An arginine projected from one helix of the target, a peptidylprolyl isomerase, placing a positive charge right beside an exposed phenylalanine. A 77-residue minibinder was modelled against this surface.

Target sequence: MLLGVQTTSAQQLSQDQSRPEVIAKTEAAKLTEALDLSGDQSRTIFRALVAKQVGYQKNVDGKDASSAAVIAEKKKIDAQLKDAMKKTLTDDQYSKWLKMNN

Starting binder sequence: SDNMTVDELVDKLAELVRRDASYEEIFEYGDRLFDKVGSTKAFYKALKASPEMQELMDTPKGRYIMFNYSQNYDPNQ

This is the structural model for those sequences.
């Protein structure tokens, strides 16, 4: 039972779970529930979360976290996400989002 | 209104997925298709009608399309 033994493909499942769109789908679902997002807000935020995760996996994850270049890249990616959230969320939703991340 | 038909938009999306186009290009044509068909259910129906797109749905960019337009799915639509 190959599919039922996803443990026979445990590495393949782990690789699927690490894909940017899979991670972003999970994050977007949590935000949709927590912030009561509309469908349009959810789609826009999902896109921003994919962009974040692509940037993290390309330029941040697995690299020296104390490196000035890695720190700068993470700050750039996080600022881009924050800007997308500010543009997409209502003021009340955005305030809640900020509290969730601190 | 949009000059491309539903079938032309689906063909364009399949082309973009196959050539690993940027997420931004895919957003443009995905949004045009979604606006034209008006619901998540109709969007999926249009994609499923394309054998090429069905083949591409389990690729990274194909999953992006499926996940992006499944948010807040209303089964009554």
């Amino acid at each position: 039972m190959l599919l039922g033994v996803q443990t026979t493909s445990a590495q393949q499942l782990s690789q699927d779970q690490s894909r940017p769109e899979v991670i972003a789908k999970t994050e977007a679902a949590k935000l949709t529930e927590a912030l009561d997002l509309s469908g349009d807000q959810s789609r826009t935020i999902f896109r921003a979360l994919v962009a974040k995760q692509v940037g993290y996996q390309k330029n941040v994850d697995g690299k020296d976290a104390s490196s000035a270049a890695v720190i700068a890249e993470k700050k750039k990616i996080d600022a881009q996400l924050k800007d997308a959230m500010k543009k997409t969320l209502t003021d009340d939703q955005y305030s809640k989002w900020l509290k969730m991340n601190n | 209104s949009d000059n491309m038909t539903v079938d032309e938009l689906v063909d364009k999306l399949a082309e973009l997925v196959r050539r690993d186009a940027s997420y931004e290009e895919i957003f443009e044509y995905g949004d045009r298709l979604f606006d034209k068909v008006g619901s998540t259910k109709a969007f999926y129906k249009a994609l499923k009608a394309s054998p090429e797109m069905q083949e591409l749905m389990d690729t990274p960019k194909g999953r992006y399309i499926m996940f992006n337009y499944s948010q807040n799915y209303d089964p009554n639509q």

Every structure and every effect on binding described here came from computation, and none was measured.

At the start, the binder's Phe27, Asp31, Tyr64, Asn68 and Tyr69 surrounded that arginine, the target's Arg47. Each variant introduced substitutions into the working design, meaning the best binder up to that point.

The first variant combined F67R, N68Y, S70T and Q71P. The binder's Phe67 had rested against the target's Glu21, Val22, Lys25 and Phe46, while the three loop residues had reached target Lys25, Ser42, Arg43, Phe46 and Arg47. This binder was predicted to underperform the starting design. It had no reliable pose, so the cause was unclear, though placing a charge on a partly nonpolar patch may have hurt.

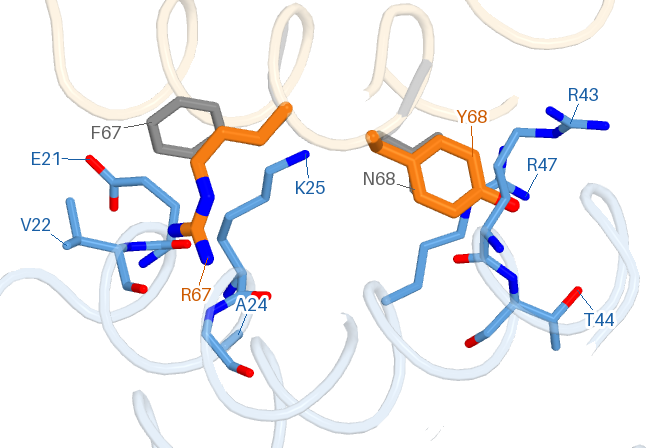
N68Y and F67R laid onto the earlier pose near target Glu21, Lys25, Arg43 and Arg47, with old side chains gray, new ones orange and target residues blue. Here and below, any dashes link polar atoms that lie close in one sampled model; the discussion ignores those that don't recur across predictions.

F27D replaced a ring that had leaned on the target's Arg47. Binding rose sharply, according to the model, and the substitution was kept. Asp27 still lay against the arginine and now formed a salt bridge with it, alongside the one from binder Asp31. This charge pairing probably outweighed the loss of hydrogen bonds from the binder's Asn68 and Ser70.

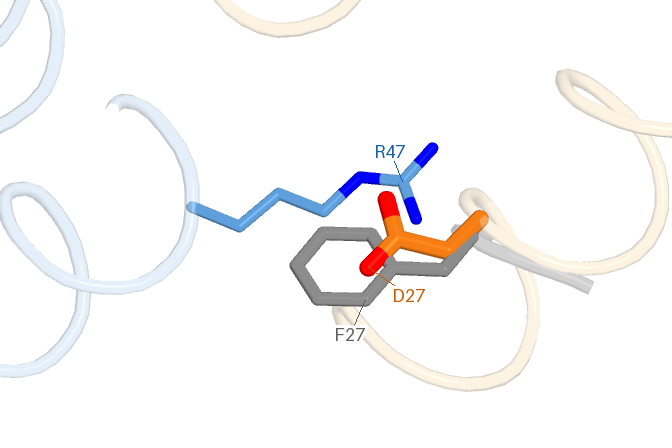
F27D beside the target's Arg47.

D31T, R63A, N68S and Y69F came together. The binder's Asp31 and Arg63 had formed salt bridges with target Arg47 and Glu21, respectively; its Asn68 had touched target Phe46, and its Tyr69 had hydrogen-bonded to Arg47. The variant was expected to bind far worse. The pose shifted, and both bridges and the tyrosine's hydrogen bond disappeared, losses that a new backbone hydrogen bond between Ser68 and target Arg47 apparently could not offset.

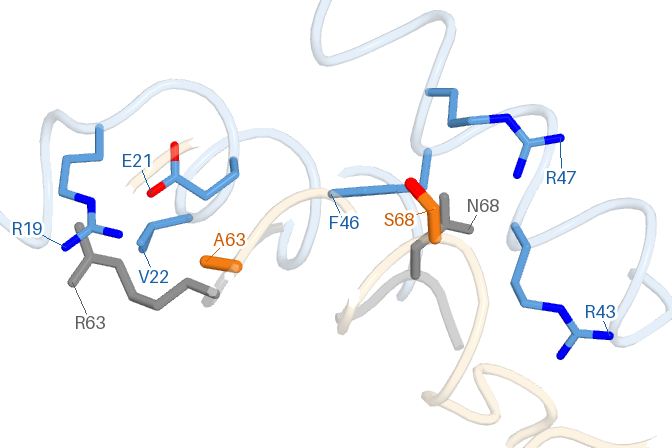
N68S and R63A among target Arg19, Glu21, Phe46 and Arg47.

P60D changed a proline that had only grazed the target's Glu21. The resulting binder fell short of the working design in the prediction. Asp60 gained a salt bridge to target Arg19 but also sat near the negative Glu21, so repulsion may have cost more than the bridge supplied.

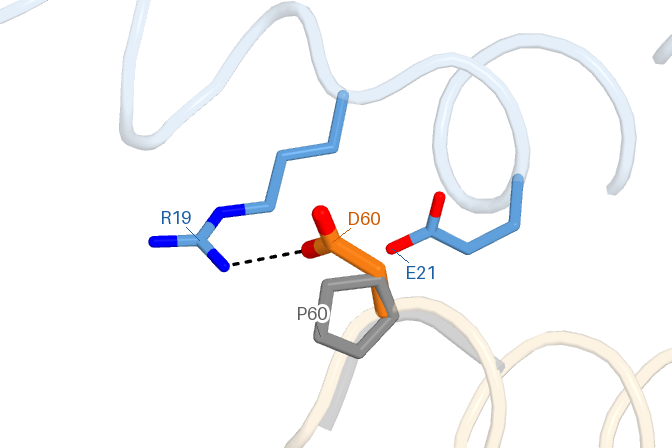
P60D with the target's Arg19 and Glu21.

Y23F, F67L and N68D altered the tyrosine on target Val50 and Val54 and two residues on target Phe46. Modelled binding dropped steeply. Phe23 kept the valine contacts and Asp68 paired with target Arg47, but the binder moved, and Leu67 did not reach target Val22 or Phe46. A third acid around one arginine, next to an aromatic ring, may have been poorly accommodated.

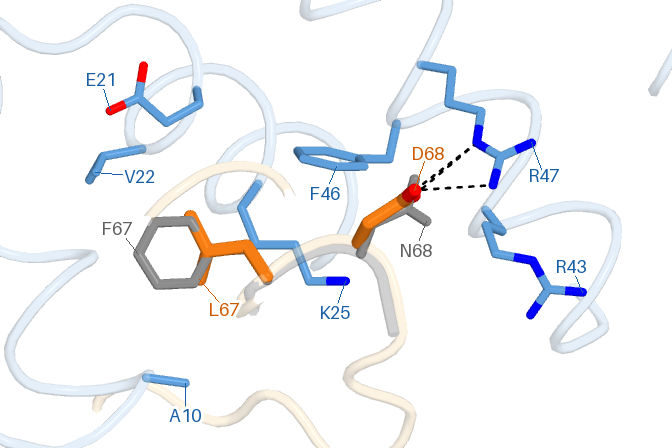
F67L and N68D near target Glu21, Lys25, Phe46 and Arg47, with the old binder laid onto the new pose.

N72H changed a loop residue with no lasting hold on the target. The variant probably bound worse, by the model's account. His72 hydrogen-bonded to target Lys25, and binder Asn68 regained hydrogen bonds as the pose shifted. These gains did not explain the decline.

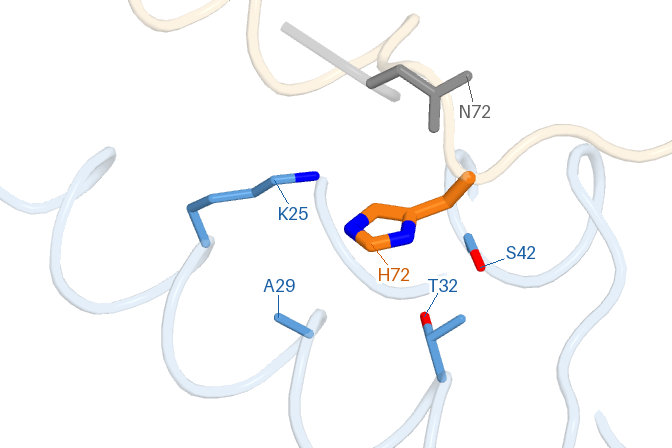
N72H near target Lys25, Ala29, Thr32 and Ser42, with the old binder laid onto the new pose.

The next variant carried D31W, T40W, R63N and F67V. The original residues had, respectively, bridged to the target's Arg47, brushed Arg43, bridged to Glu21 and covered the Phe46 patch. This binder was predicted to trail the working design badly, and it found no dependable pose. Removing two charge pairs while shrinking a nonpolar contact was a plausible cause.

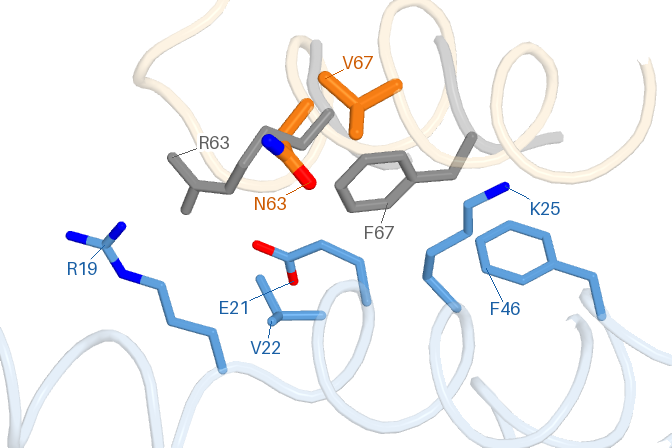
R63N and F67V laid onto the earlier pose near target Arg19, Glu21, Lys25 and Phe46.

R63S, M66I and F67D again replaced the binder's partners for target Glu21 and Phe46, along with a methionine that had made no consistent contact. Computed binding fell a long way, and the binder could not be placed with confidence. An aspartate facing an aromatic ring and a glutamate was likely a poor match, although its effect was not isolated.

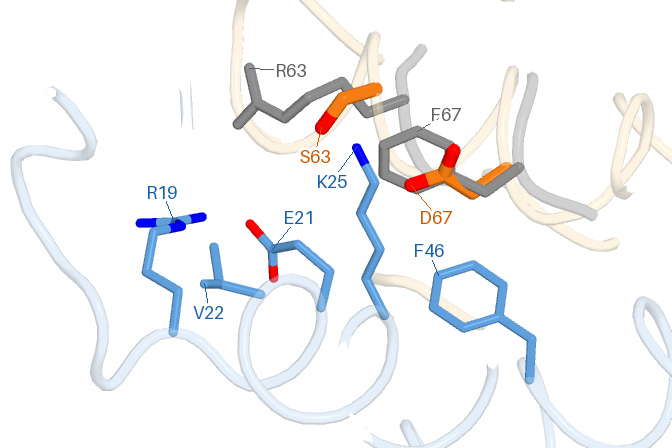
F67D and R63S with target Arg19, Glu21, Val22, Lys25 and Phe46.

T59S, F67L, N68P and Q71F followed. The binder's Thr59 had lacked a stable partner, its Phe67 and Asn68 had shared target Phe46, and its Gln71 had made a backbone hydrogen bond with target Lys25. The variant was predicted to bind better and became the working design. In a shifted pose, Phe71 lay across the target's Lys25, Ala28, Ala29, Ser42 and Phe46. Leu67 met target Glu21 and Phe46, and Pro68 met target Arg43, Phe46 and Arg47. The small alanines plausibly left room for a ring, and proline may have steadied the loop, but the gain belonged to the whole set.

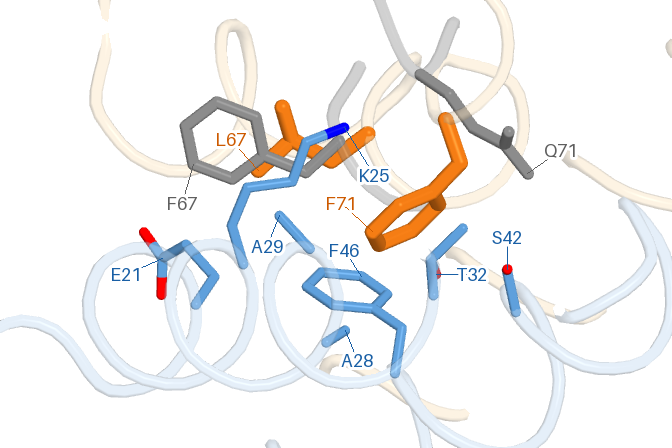
Q71F and F67L with target Glu21, Lys25, Ala28, Ala29 and Phe46.

Y69A trimmed a tyrosine that had pressed against target Arg43 and hydrogen-bonded to target Arg47. The binder greatly underperformed the working design in the calculation and had no trustworthy pose. Because this substitution stood alone, it suggested that the tyrosine helped anchor the loop at the two arginines.

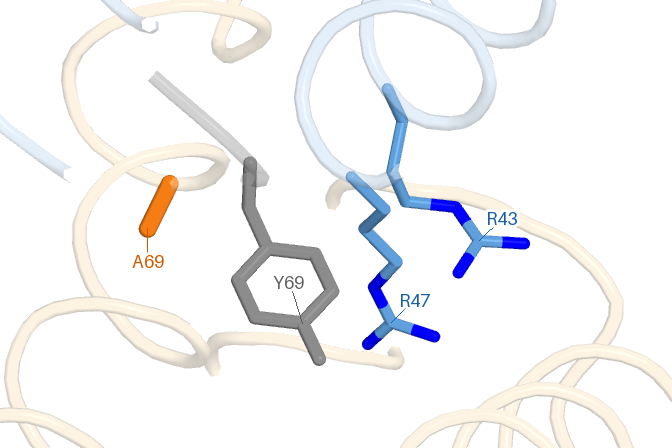
Y69A beside the target's Arg43 and Arg47.

F34L, K61R and P68I replaced a ring skimming target Arg43, a lysine near the like-charged target Arg19, and the proline on target Arg43, Phe46 and Arg47. Binding dropped heavily, per the model. Ile68 retained the proline's partners, while binder Tyr23 lost its packing against target Glu21 and Val54. Proline's constraint on the backbone may therefore have mattered beyond the surface it covered.

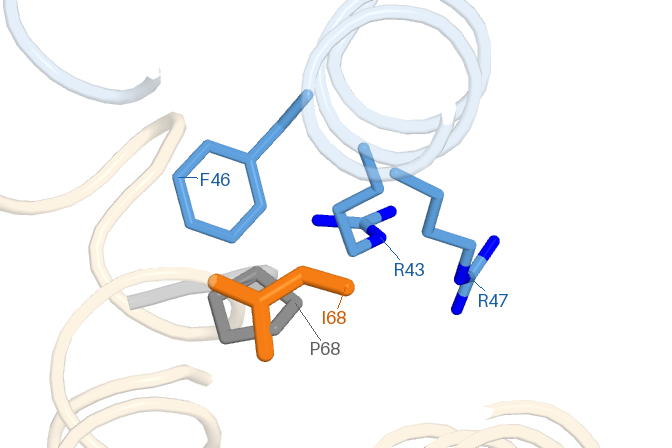
P68I with the target's Arg43, Phe46 and Arg47.

F34Y added a hydroxyl to the ring at the edge of target Arg43. The variant was expected to bind about equally and was not adopted. Tyr34 made the same glancing contact, which probably left the hydroxyl little to do.

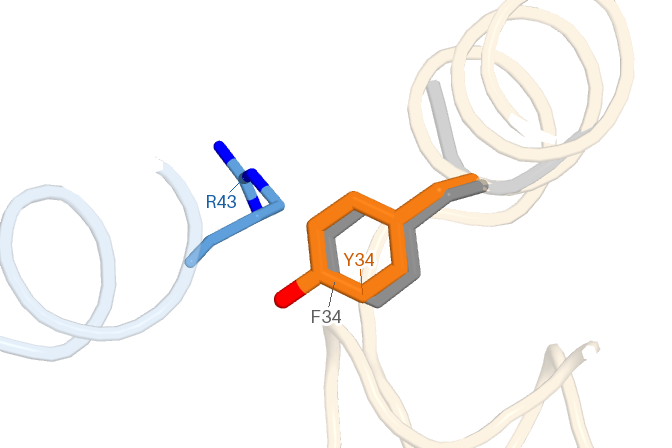
F34Y near the target's Arg43.

D27N, L67V and N72Y changed an acid paired with target Arg47, the leucine on target Glu21 and Phe46, and an asparagine just reaching target Gly39. The binder was predicted to fall far behind the working design. No convincing pose emerged, but neutralizing Asp27 was a reasonable suspect, given its earlier benefit.

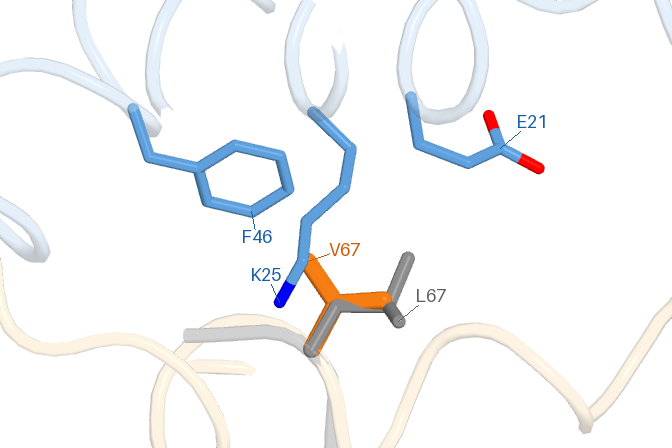
L67V laid onto the earlier pose near target Glu21, Lys25 and Phe46.

D31P, P68V, Y69L and F71V replaced the other acid on target Arg47 and three loop residues spanning the surface from that arginine to target Ala28. Modelled binding plunged, and the pose was uncertain. Proline could have disturbed the binder's second helix, while the loop gave up two aromatic rings.

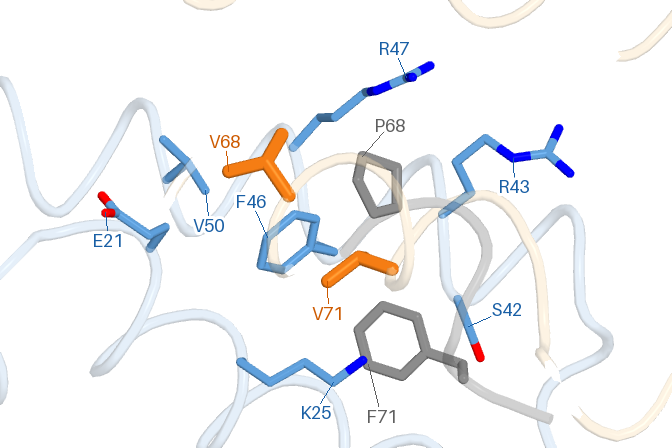
F71V and P68V laid onto the earlier pose near target Lys25, Ser42, Arg43, Phe46 and Arg47.

Y23I, D31Q and F71L altered the tyrosine on target Glu21, Val50 and Val54, a salt bridge to target Arg47, and the ring over the target's alanines. The variant probably bound far worse, judging by the prediction. Without a settled pose, the loss of charge and of broad aromatic surfaces remained a tentative explanation.

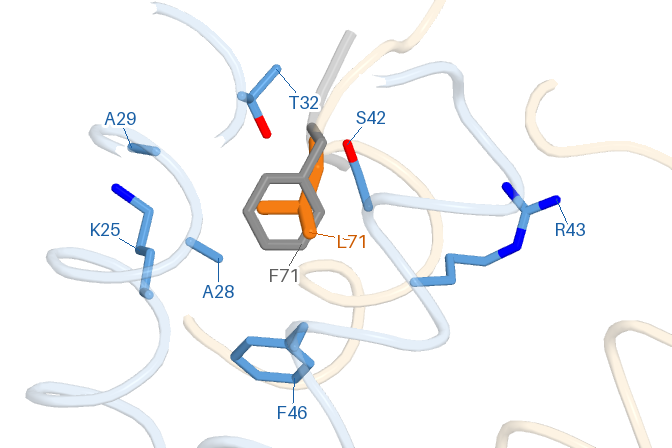
F71L with target Lys25, Ala28, Ala29, Ser42 and Phe46.

F71Y changed only the ring lying on the target's Lys25, Ala28, Ala29, Ser42 and Phe46. This binder was computed to underperform the working design. Tyr71 kept the other contacts but lost both alanines, suggesting that this nonpolar spot did not readily accept a hydroxyl.

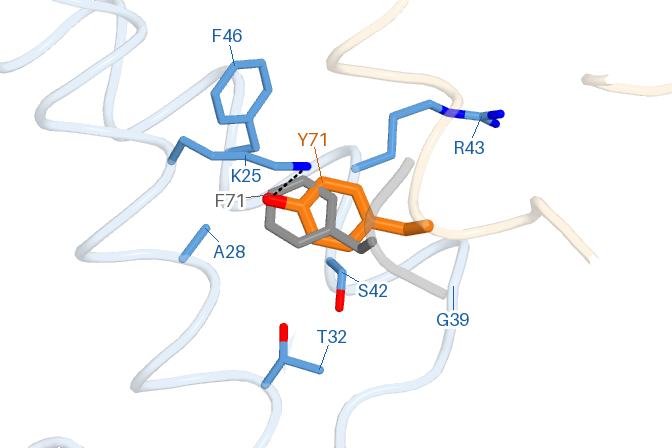
F71Y with target Lys25, Ala28, Ser42 and Phe46.

G30A, T40E and N72H involved two residues without regular target contacts and the asparagine brushing target Gly39. Predicted binding rose, and all three substitutions were carried forward. Glu40 formed a salt bridge with target Arg43, Ala30 grazed target Arg47, and His72 rested on target Ser38 while hydrogen-bonding to the backbone of target Leu37. N72H alone had fared worse in the earlier loop, so either its new surroundings suited it or its companions supplied the gain.

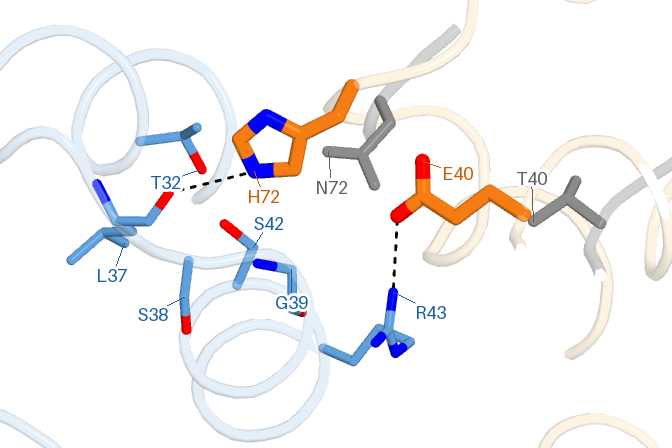
N72H and T40E with target Leu37, Ser38, Gly39 and Arg43.

L67I replaced a leucine that had touched the target's Glu21, Lys25 and Phe46 and made a backbone hydrogen bond with Lys25. The variant was predicted to bind far worse. Ile67 kept the same neighbours, but that hydrogen bond vanished, as did one from binder Ser70 to the same lysine. Isoleucine branches closer to the backbone, which may have distorted the end of the helix.

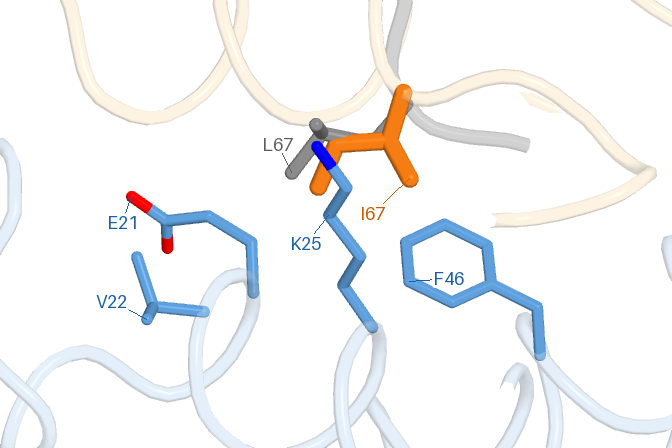
L67I with target Glu21, Val22, Lys25 and Phe46.

The best design overall carried F27D, G30A, T40E, T59S, F67L, N68P, Q71F and N72H. It was predicted to bind far better than the start, with a confidently modelled interface.

Final binder sequence: SDNMTVDELVDKLAELVRRDASYEEIDEYADRLFDKVGSEKAFYKALKASPEMQELMDSPKGRYIMLPYSFHYDPNQ

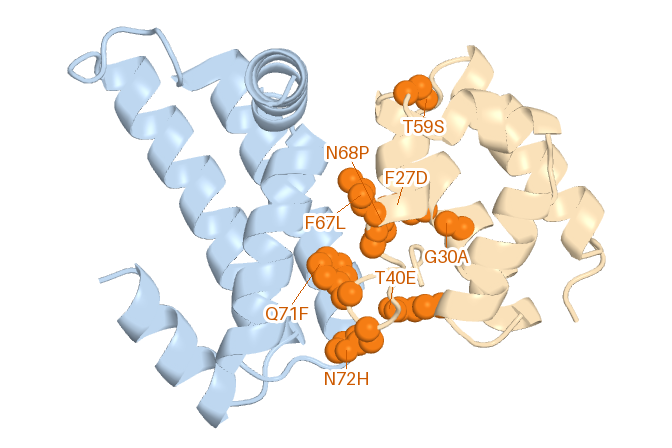
The final complex, with the target pale blue, the binder pale orange and side chains that differ from the start as orange spheres.

Taken together, the predictions favored acids facing the target's arginines and closely fitted nonpolar side chains around its Phe46. The clearest gain came from binder Asp27, which joined Asp31 on target Arg47; binder Glu40 on target Arg43 was supported only as part of a group. Single substitutions argued for leucine over isoleucine at binder position 67, tyrosine over alanine at 69, and phenylalanine over tyrosine at 71, whereas position 34 accepted either ring. Evidence for the binder's Pro68 and Tyr23 came only from combined changes, and its Tyr64, on target Phe46 and Val50, was never varied.

The predictions disfavored an acid at binder position 60, close to target Glu21, as well as combinations that removed the salt bridges to target Arg47 or shrank the loop's aromatic side chains. An added salt bridge or hydrogen bond did not by itself ensure better predicted binding; its value appeared to depend on neighbouring charges and on the fit of the surrounding interface.